# An antibody Fv against a DUF1090 protein, side chain by side chain

We begin with an antibody Fv that has no settled way of sitting on its target: the model cannot place it with any confidence. That target is a DUF1090 family protein from Chitinibacteraceae. Every structure and effect we discuss is a prediction from a structural model, plausible but untested by experiment.

Here is the target: MKSTLVMMLLLSSCVALAEQYYQADPAKLAQLEAQRCAKLQKENNLINQRLSGNNKPYDIAKMKDRQKVLQADYAKFCTK

And here is the starting Fv: VH: QITLKESGPTLVKPTQTLTLTCTFSGFSSTTPGIEISWIRQPPGKALEWLASIYMEDIKVYNPSLKSRLTVTKDTSKNQVVLTMTNMDPVDTATYYCARSDGYSFDYWGQGTLVTVSS VL: DIQMTQSPSSLSTSVGDRVTITCRASQDISVALAWYQQKPGKAPKLLIYDADTLQSGVASRFSGSGSGTDFTFTISSLQPEDVATYFCQQGWYSPDTFGQGTKLEIK

Backbone model:
């Protein structure tokens, strides 16, 4: 099991509760989704910047796995 | 459920080698993104990361202690072993093993206090 | 190594008060910051990860914010069971490093 799915399940529980709380206020829901998507993009961009430099194999492996998590979350929450 | 538990000696003499075993359950240590780490805490002081093992055999050590540390993993026994050479009284601490699947440690063992004295 | 500086080192306040603890990283660590609670004789407990995300099963009065170098941890309304030491940890650069802790007491 990739850590992406485990992290997404935990985050999905929190996200599901937040969506239920805000479903009567579409503007707040859209704002929370935009904030989440901007955060995902910012982190991915910082990882890309770091990967362009010199890195140890351990750091490369962890950063690439983290990007898989971010890309899966983005596809799930940000491309609809 | 996810558990980790440290085992090994609680008292060692200066210059001896410390060997600690982390036995874990409830997750696979070879799942991408999962890392098992050794972290210590001297009494009343901040936590200090020692070493990690990621995936099958990717290891990283705290540079200040690298010459003294070895971490190995036995996936068939669900164990990670830390070896620390040339123990000194300043190495007296509670030693933890912990799991990470990102930037932080979500599950910790209870810790084992290792006292180094003559 | 990334130095993590916490403030304050100790804090004594009343039940129901808002508690704020800060953590400053010596370099930009993105959002790779976690907050832990530790009670005497116990292992640390993860409260907040990725700077602002609440760990599952953790009470909603705990929160975190920040990115880059400046991070804040908040307890919105202090409860008696919140007496503990709180500390931050960065996981962006190896070696992972921890703040020295903030001892929180109720007065």
């Amino acid at each position: 099991m990739k850590s992406t799915l485990v992290m997404m399940l935990l985050l999905s529980s929190c996200v599901a509760l937040a969506e239920q709380y805000y479903q009567a206020d579409p503007a707040k829901l859209a704002q929370l989704e935009a904030q989440r998507c901007a955060k995902l993009q910012k982190e991915n961009n910082l990882i890309n910047q770091r990967l362009s430099g010199n890195n140890k194999p351990y750091d490369i492996a962890k950063m690439k796995d983290r990007q898989k998590v971010l890309q899966a979350d983005y596809a799930k929450f940000c491309t609809k | 459920q996810i558990t980790l538990k440290e085992s090994g000696p609680t008292l060692v003499k200066p210059t001896q080698t410390l060997t600690l075993t982390c036995t874990f359950s409830g997750f696979s240590s070879t799942t991408p993104g999962i890392e098992i780490s050794w972290i210590r805490q001297p009494p009343g002081k901040a936590l200090e990361w020692l070493a990690s093992i990621y995936m099958e055999d990717i290891k990283v050590y705290n540079p200040s202690l690298k010459s003294r540390l070895t971490v190995t993993k036995d996936t068939s026994k669900n164990q990670v072993v830390l070896t620390m050479t040339n123990m000194d009284p300043v190495d007296t601490a509670t030693y933890y093993c912990a799991r990470s699947d990102g930037y932080s440690f979500d599950y910790w063992g209870q810790g084992t206090l290792v006292t180094v004295s003559s | 190594d990334i130095q993590m500086t916490q403030s304050p080192s100790s804090l004594s306040t009343s039940v129901g008060d808002r508690v704020t603890i800060t953590c400053r990283a010596s370099q930009d660590i993105s959002v790779a910051l976690a907050w832990y609670q530790q009670k005497p004789g116990k292992a640390p407990k993860l409260l907040i990860y990725d700077a602002d995300t609440l760990q599952s099963g953790v009470a909603s009065r705990f929160s975190g914010s920040g990115s880059g170098t400046d991070f804040t941890f908040t307890i919105s309304s202090l409860q008696p069971e919140d007496v503990a030491t709180y500390f931050c940890q960065q996981g962006w650069y190896s070696p992972d490093t921890f703040g020295q802790g903030t001892k929180l007491e109720i007065k």

Antibody residues carry the label HC or LC, for heavy or light chain, and residues without a label belong to the target. Numbering runs sequentially along each chain and follows no antibody scheme. We compare each design with the parent sequence, meaning the best one up to that point.

## 1. HC D101N

We first swap aspartate for asparagine in CDR-H3, with HC D101N, and computed binding stays about level. The replacement removes a negative charge while keeping nearly the same shape. Neither version of the Fv can be placed reliably, so we have no contacts to interpret. The starting Fv remains the parent sequence.

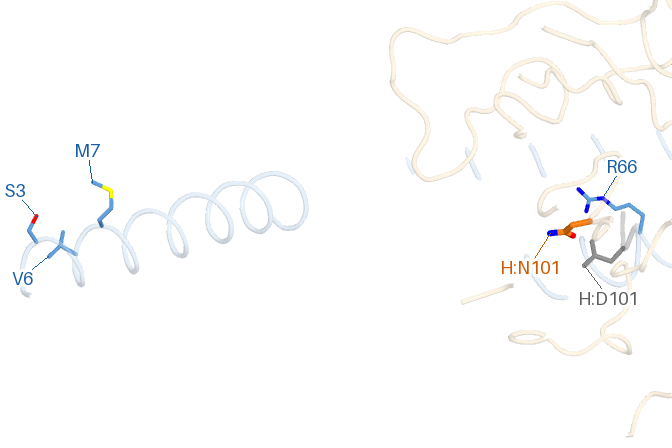
HC D101N, with the old side chain in gray, the new one in orange, and target residues Ser3, Val6, Met7 and Arg66 in blue. Each close-up shows one of several predicted models, with close polar atoms joined by dashes; the discussion ignores those that don't recur across predictions.

## 2. HC V60A

HC V60A trims a valine in CDR-H2 to alanine, and the design ranks better. We now have a defined pose, in which HC Ala60 rests against the target's Tyr58. Perhaps the smaller side chain lets that ring settle in, but without a trustworthy earlier pose we cannot say that valine is in the way. We carry HC V60A forward.

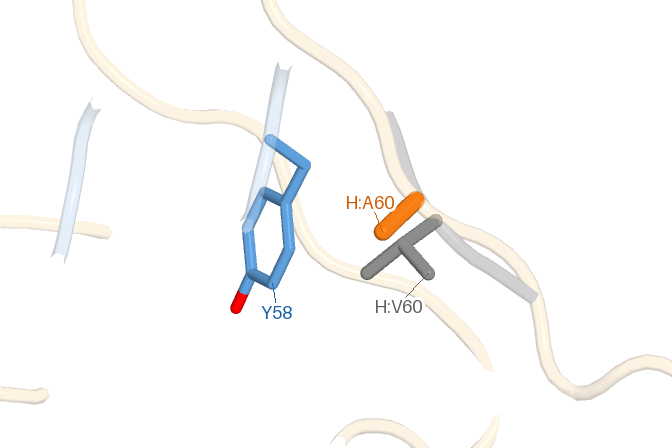
HC V60A, shown with target Tyr58.

## 3. HC M55Y

With HC M55Y, also in CDR-H2, predicted affinity is far higher. HC Met55 makes no consistent contact with the target, whereas the tyrosine lies against Asp65 and hydrogen bonds to it. The chemistry offers a likely reason: a tyrosine hydroxyl can donate a hydrogen bond to a carboxylate, which a methionine side chain cannot do. HC M55Y joins HC V60A in the parent sequence.

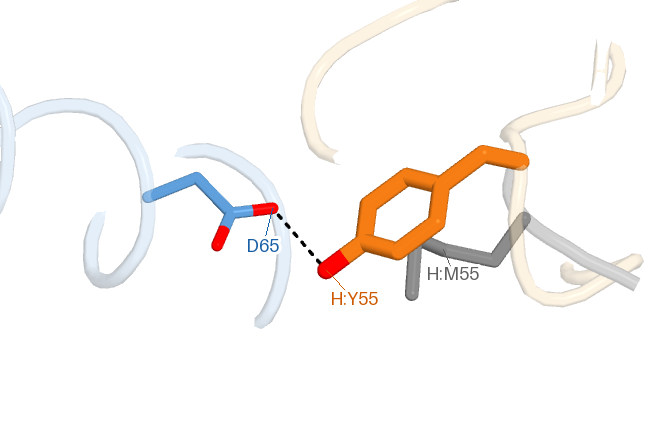
HC M55Y, shown with target Asp65.

## 4. HC partner chain: LC D50Q

Over in CDR-L2, LC D50Q turns an aspartate into glutamine. Computed binding goes down sharply. LC Asp50 forms a salt bridge with the target's Arg66, and the glutamine only grazes that arginine. Since glutamine is still polar, we can infer that polarity alone is a poor substitute for a negative charge here. We keep the aspartate.

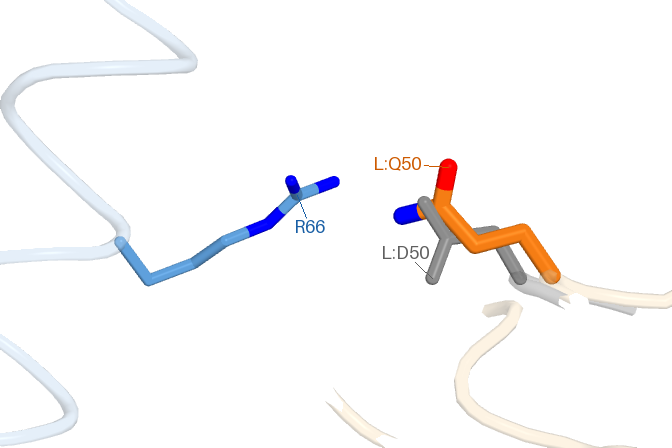
LC D50Q, shown with target Arg66.

## 5. LC D28S

LC D28S puts serine in place of an aspartate in CDR-L1, and the design ranks about the same. LC Asp28 only brushes the target's Leu46, and the serine has no lasting contact at all. A leucine offers a carboxylate no charge to pair with, so there is presumably little to lose. The parent sequence is unchanged.

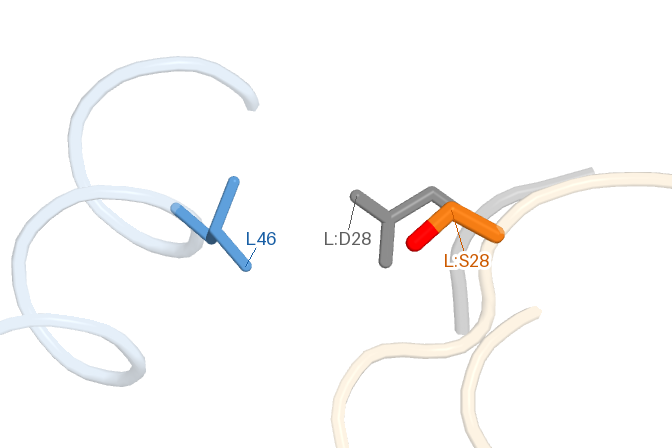
LC D28S, shown with target Leu46.

## 6. HC E35I and HC A60I

Now two isoleucines arrive together, HC E35I in CDR-H1 and HC A60I in CDR-H2. The pair is computed to be roughly neutral. HC Glu35 sits against Tyr58, hydrogen bonds to it and forms a salt bridge with Lys62; the isoleucine simply leans on Lys62. HC Ile60 touches Tyr58 as the alanine does, so a larger residue can fit there in this setting.

Elsewhere, HC Tyr54 gains contact with Tyr58 and a hydrogen bond to the Ala61 backbone, while HC Ile58 reaches Pro57. These gains may offset the lost polar interactions. Neither replacement is kept.

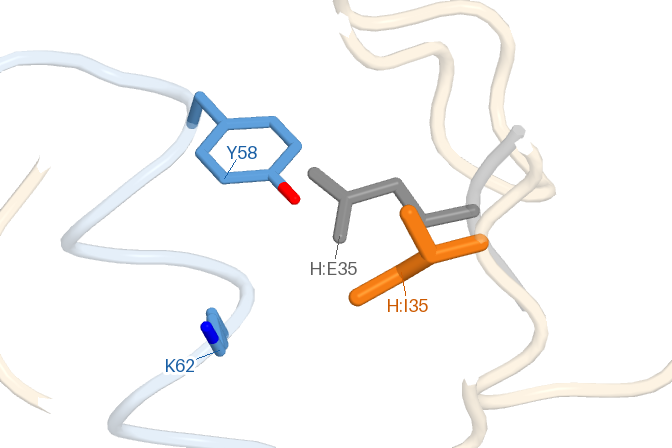
HC E35I, shown with target Tyr58 and Lys62.

## 7. HC E35Q and LC S94D

Combining HC E35Q with LC S94D in CDR-L3 leaves predicted affinity essentially unchanged. HC Gln35 preserves the packing and hydrogen bond with Tyr58 but gives up the salt bridge to Lys62. Where LC Ser94 only skims Tyr58 and Asp59, the aspartate lies against Lys56 and Tyr58 and uses its backbone to hydrogen bond with Lys56 and Asp59.

The pose also shifts. HC Trp49 and HC Ser52 make new contacts with Tyr58, and the LC Gly91 backbone bonds to Lys62. In exchange, packing is lost between HC Ile58 and Tyr58, HC Tyr103 and Glu43, and LC Trp92 and Leu46. It looks like an even trade, and we stay with the parent sequence.

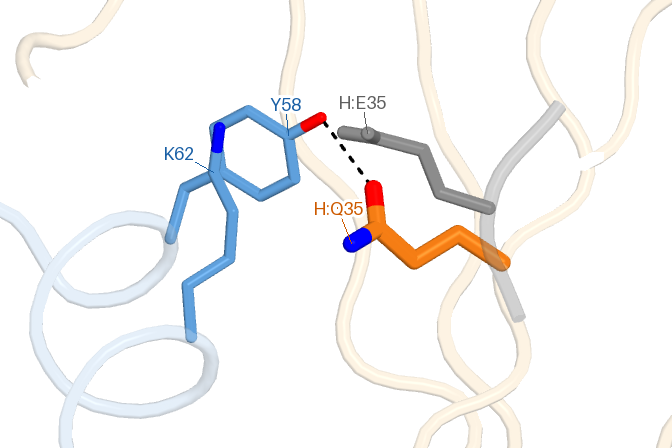
HC E35Q, shown with target Tyr58 and Lys62.

## 8. HC Y54N

HC Y54N exchanges a CDR-H2 ring for a small amide, and computed binding hardly moves. HC Tyr54 spreads over Ala61, Lys62 and Asp65, with a hydrogen bond to Asp65. The asparagine makes only glancing contact with Tyr58 and Ala61, while HC Ile58 picks up Pro57. The contacts do not really explain why so much can go at so little cost. The tyrosine stays.

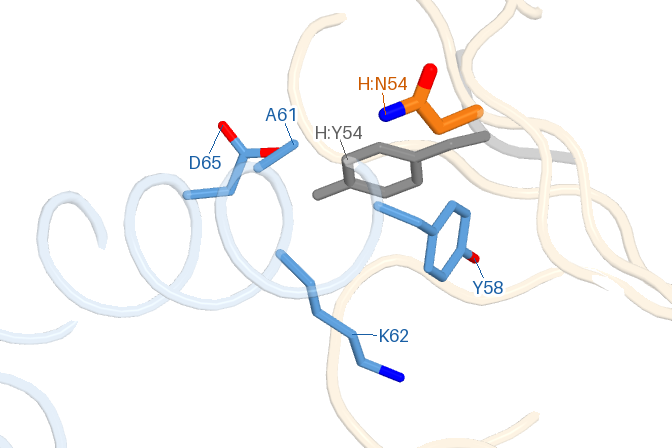
HC Y54N, shown with target Tyr58, Ala61, Lys62 and Asp65.

## 9. HC S52F and HC Y103L

Next we pair HC S52F in CDR-H2 with HC Y103L in CDR-H3, and the design ranks far worse. The model can no longer settle on a pose. In the parent sequence, HC Ser52 sits against Tyr58, while HC Tyr103 contacts Glu43 and Arg66 and hydrogen bonds to the glutamate. Phenylalanine may crowd Tyr58, and leucine has no hydroxyl to offer Glu43. Either could be responsible, and we drop both.

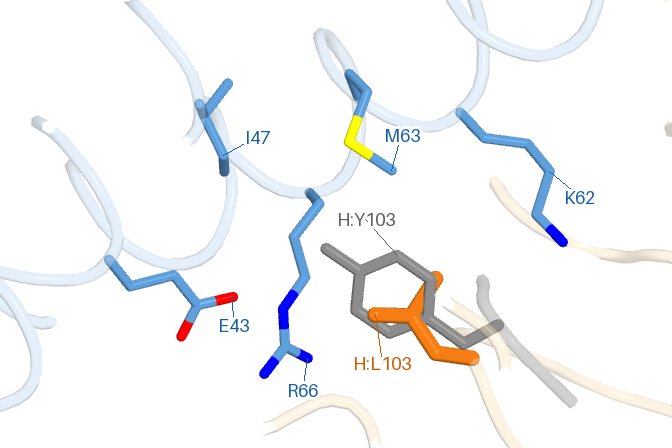
HC Y103L, shown with target Glu43, Ile47, Lys62, Met63 and Arg66.

## 10. HC Y54E and LC W92L

HC Y54E together with LC W92L in CDR-L3 is computed to be strongly unfavorable. Again, no reliable pose emerges. The parent's LC Trp92 covers Leu46, Ile47 and Arg50 on a target helix, and its backbone hydrogen bonds to Arg50. Leucine has less surface to spread over that patch. Meanwhile, HC Glu54 would bring a negative charge near Asp65. We cannot separate these possible causes, and neither replacement goes forward.

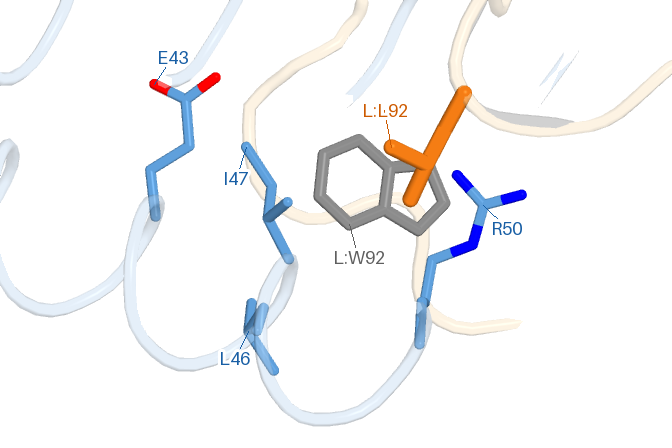
LC W92L, with the variant laid onto the parent's pose, shown with target Glu43, Leu46, Ile47 and Arg50.

## 11. LC L33V and LC D96Y

With LC L33V in CDR-L1 and LC D96Y in CDR-L3, the ranking is much as before. LC position 33 makes no steady target contact as leucine or valine. Nor does LC Asp96, but the new tyrosine reaches Tyr58, packing against it and forming a hydrogen bond. At the same time, HC Lys66 comes close to the target's Lys56, and repulsion between them might cancel the gain. The parent sequence stands.

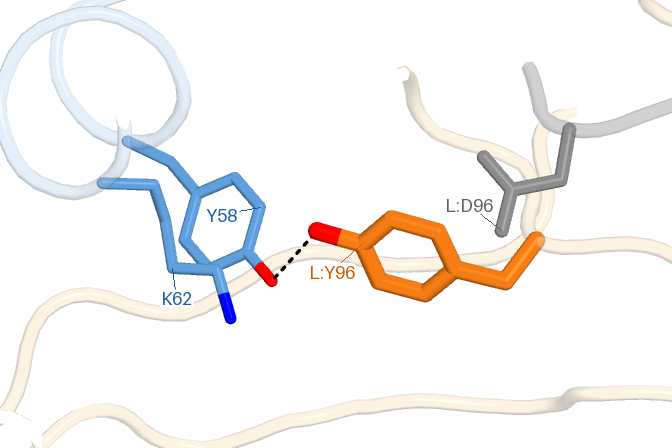
LC D96Y, shown with target Tyr58 and Lys62.

## 12. HC E35L and LC W92R

This design combines HC E35L and LC W92R, and its predicted affinity is far lower. HC Leu35 touches Tyr58 and Lys62 without the glutamate's hydrogen bond or salt bridge. LC Arg92 gives up the tryptophan's hold on Leu46 and Ile47, and merely brushes Arg50, Asp59 and Met63. HC Tyr103 also loses Glu43. New hydrogen bonds from HC Ser52 to Tyr58, and from the LC Gly91 and LC Ser94 backbones to Lys62 and Lys56 respectively, do not make up the difference.

Designs 6 and 7 lose HC Glu35 at no net cost, so suspicion falls on trading the tryptophan for a positive charge beside Arg50. That remains an inference, since the replacements come together. We keep neither.

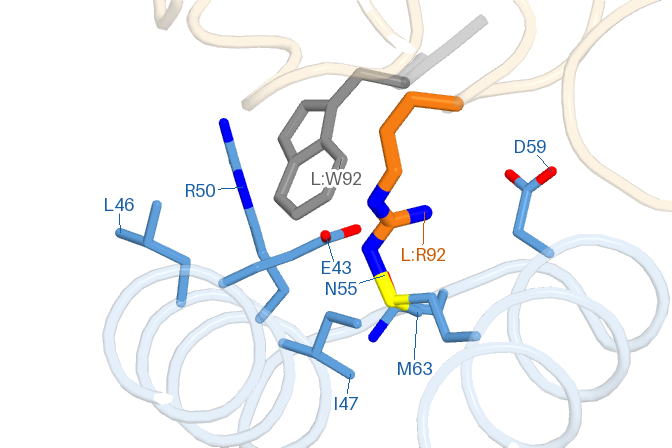
LC W92R, shown with target residues including Leu46, Ile47, Arg50, Asp59 and Met63.

## 13. LC D50Y

Back in CDR-L2, LC D50Y introduces a tyrosine, and computed binding goes down. The ring lies against Arg66 and the residue hydrogen bonds to it, but the salt bridge is gone. LC Trp92 gains contact with Glu43, and LC Ser94 with Tyr58. The loss is smaller than with glutamine, plausibly because tyrosine still engages the arginine. We retain LC Asp50.

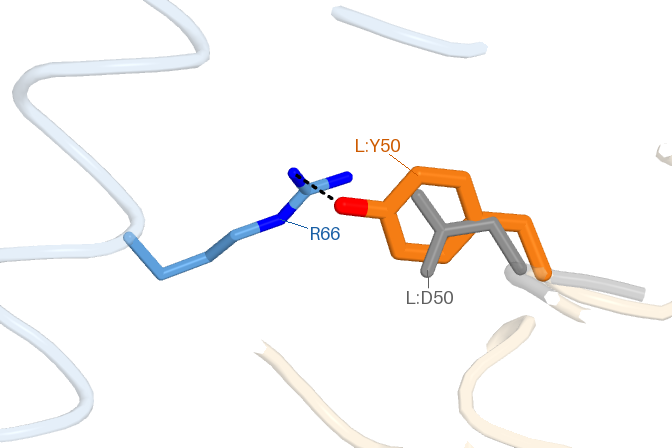
LC D50Y, shown with target Arg66.

## 14. LC D50W

At the same position, LC D50W ranks far worse than the parent sequence. With no dependable pose, we cannot read the new contacts. Tryptophan has neither the charge of aspartate nor the hydroxyl of tyrosine, and its bulk may be hard to accommodate beside Arg66. The aspartate stays.

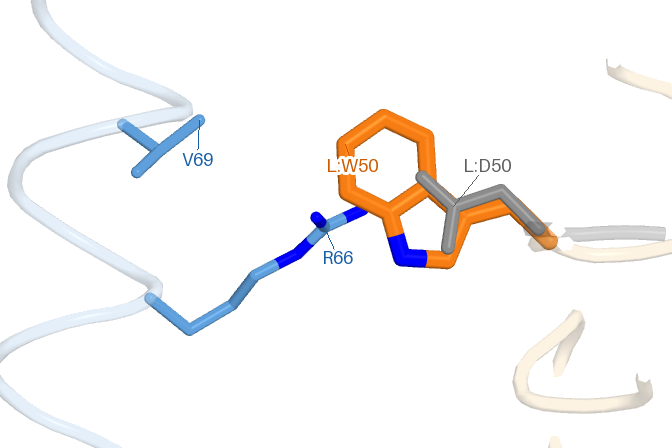
LC D50W, with the variant laid onto the parent's pose, shown with target Arg66 and Val69.

## 15. HC Y54W

HC Y54W exchanges one aromatic residue for another and is computed to be highly unfavorable. The tryptophan still covers Ala61, Lys62 and Asp65 and adds Tyr58, while LC Ser94 gains a hydrogen bond to Asp59. The hydrogen bond to Asp65 disappears, but remember that asparagine loses it too, at no evident cost. An awkward fit of the larger ring is a more consistent guess, though the contacts themselves do not show one. We keep HC Tyr54.

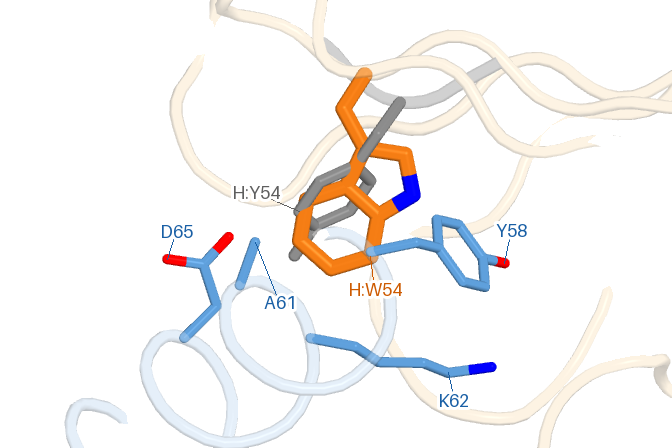
HC Y54W, shown with target Tyr58, Ala61, Lys62 and Asp65.

## 16. HC S52G and LC Y93T

HC S52G in CDR-H2 and LC Y93T in CDR-L3 both make residues smaller, and predicted affinity is higher. HC Gly52 has only faint contact with Tyr58, where the serine rests against it. LC Thr93 hydrogen bonds to Arg50 in place of the tyrosine's packing.

Around them, HC Tyr54 meets Tyr58, HC Ile58 meets Pro57, and the LC Ser94 backbone bonds to Lys56. The smaller residues may let neighboring side chains and backbone settle closer, although we cannot credit either alone. Both enter the parent sequence.

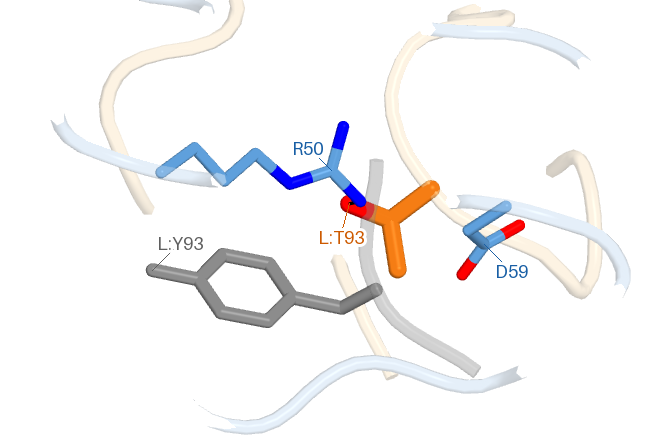
LC Y93T, shown with target Arg50 and Asp59.

## 17. HC Y54N

On this updated parent sequence, HC Y54N leaves computed binding about where it is. The tyrosine's packing across Tyr58, Ala61, Lys62 and Asp65, along with its hydrogen bond to Asp65, gives way to light contact with Tyr58 and Ala61. The pose shifts, and LC Ser94 comes away from Tyr58. As in design 8, the lost contacts do not account for the level outcome. The replacement is not carried forward.

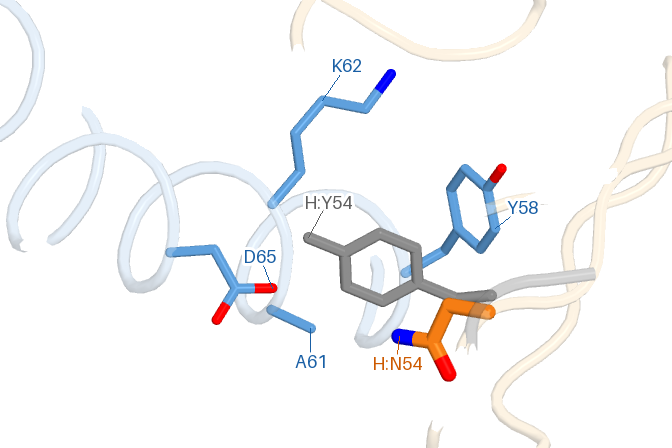
HC Y54N, shown with target Tyr58, Ala61, Lys62 and Asp65.

## The best-ranked design

Design 16 is the best of the series. It carries HC S52G, HC M55Y, HC V60A and LC Y93T, ranks far better than the start, and has a confidently predicted interface.

Here is its sequence: VH: QITLKESGPTLVKPTQTLTLTCTFSGFSSTTPGIEISWIRQPPGKALEWLAGIYYEDIKAYNPSLKSRLTVTKDTSKNQVVLTMTNMDPVDTATYYCARSDGYSFDYWGQGTLVTVSS VL: DIQMTQSPSSLSTSVGDRVTITCRASQDISVALAWYQQKPGKAPKLLIYDADTLQSGVASRFSGSGSGTDFTFTISSLQPEDVATYFCQQGWTSPDTFGQGTKLEIK

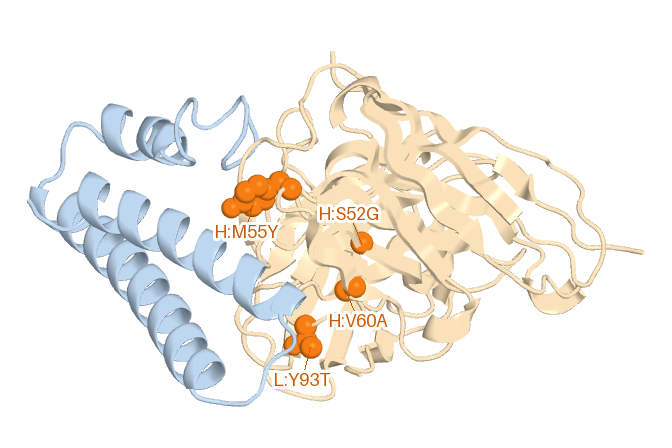
The whole final complex, with the target in pale blue, the Fv in pale orange, and the side chains that differ from the start as orange spheres.

## What this target wants from a binder

The predictions favor a binder that spans two helical stretches, Lys39 to Arg50 and Pro57 to Arg66, along with the loop residue Lys56. Our clearest evidence comes from single replacements, which favor an aspartate at LC 50 to pair with Arg66, a tyrosine at HC 55 to hydrogen bond with Asp65, and alanine over valine at HC 60, beside Tyr58.

Paired replacements give softer support for a broad aromatic side chain at LC 92 over Leu46, Ile47 and Arg50, and for a tyrosine at HC 103 against Glu43 and Arg66. Glycine at HC 52 and threonine at LC 93 are favored as a pair. HC Glu35, HC Ile58, LC Ser94 and the salt bridge from LC Asp52 to Lys39 fill out the modelled interface, though no design isolates their contributions.

The predictions argue against removing the charge at LC 50, and against tryptophan at HC 54, where tyrosine and asparagine serve about equally well. They also suggest caution with bulk at HC 52, an acid at HC 54, and the loss of the ring at LC 92 or HC 103. Overall, they favor side chains matched to the target's charges and sized to fit around Tyr58, and added contact alone does not reliably raise predicted affinity.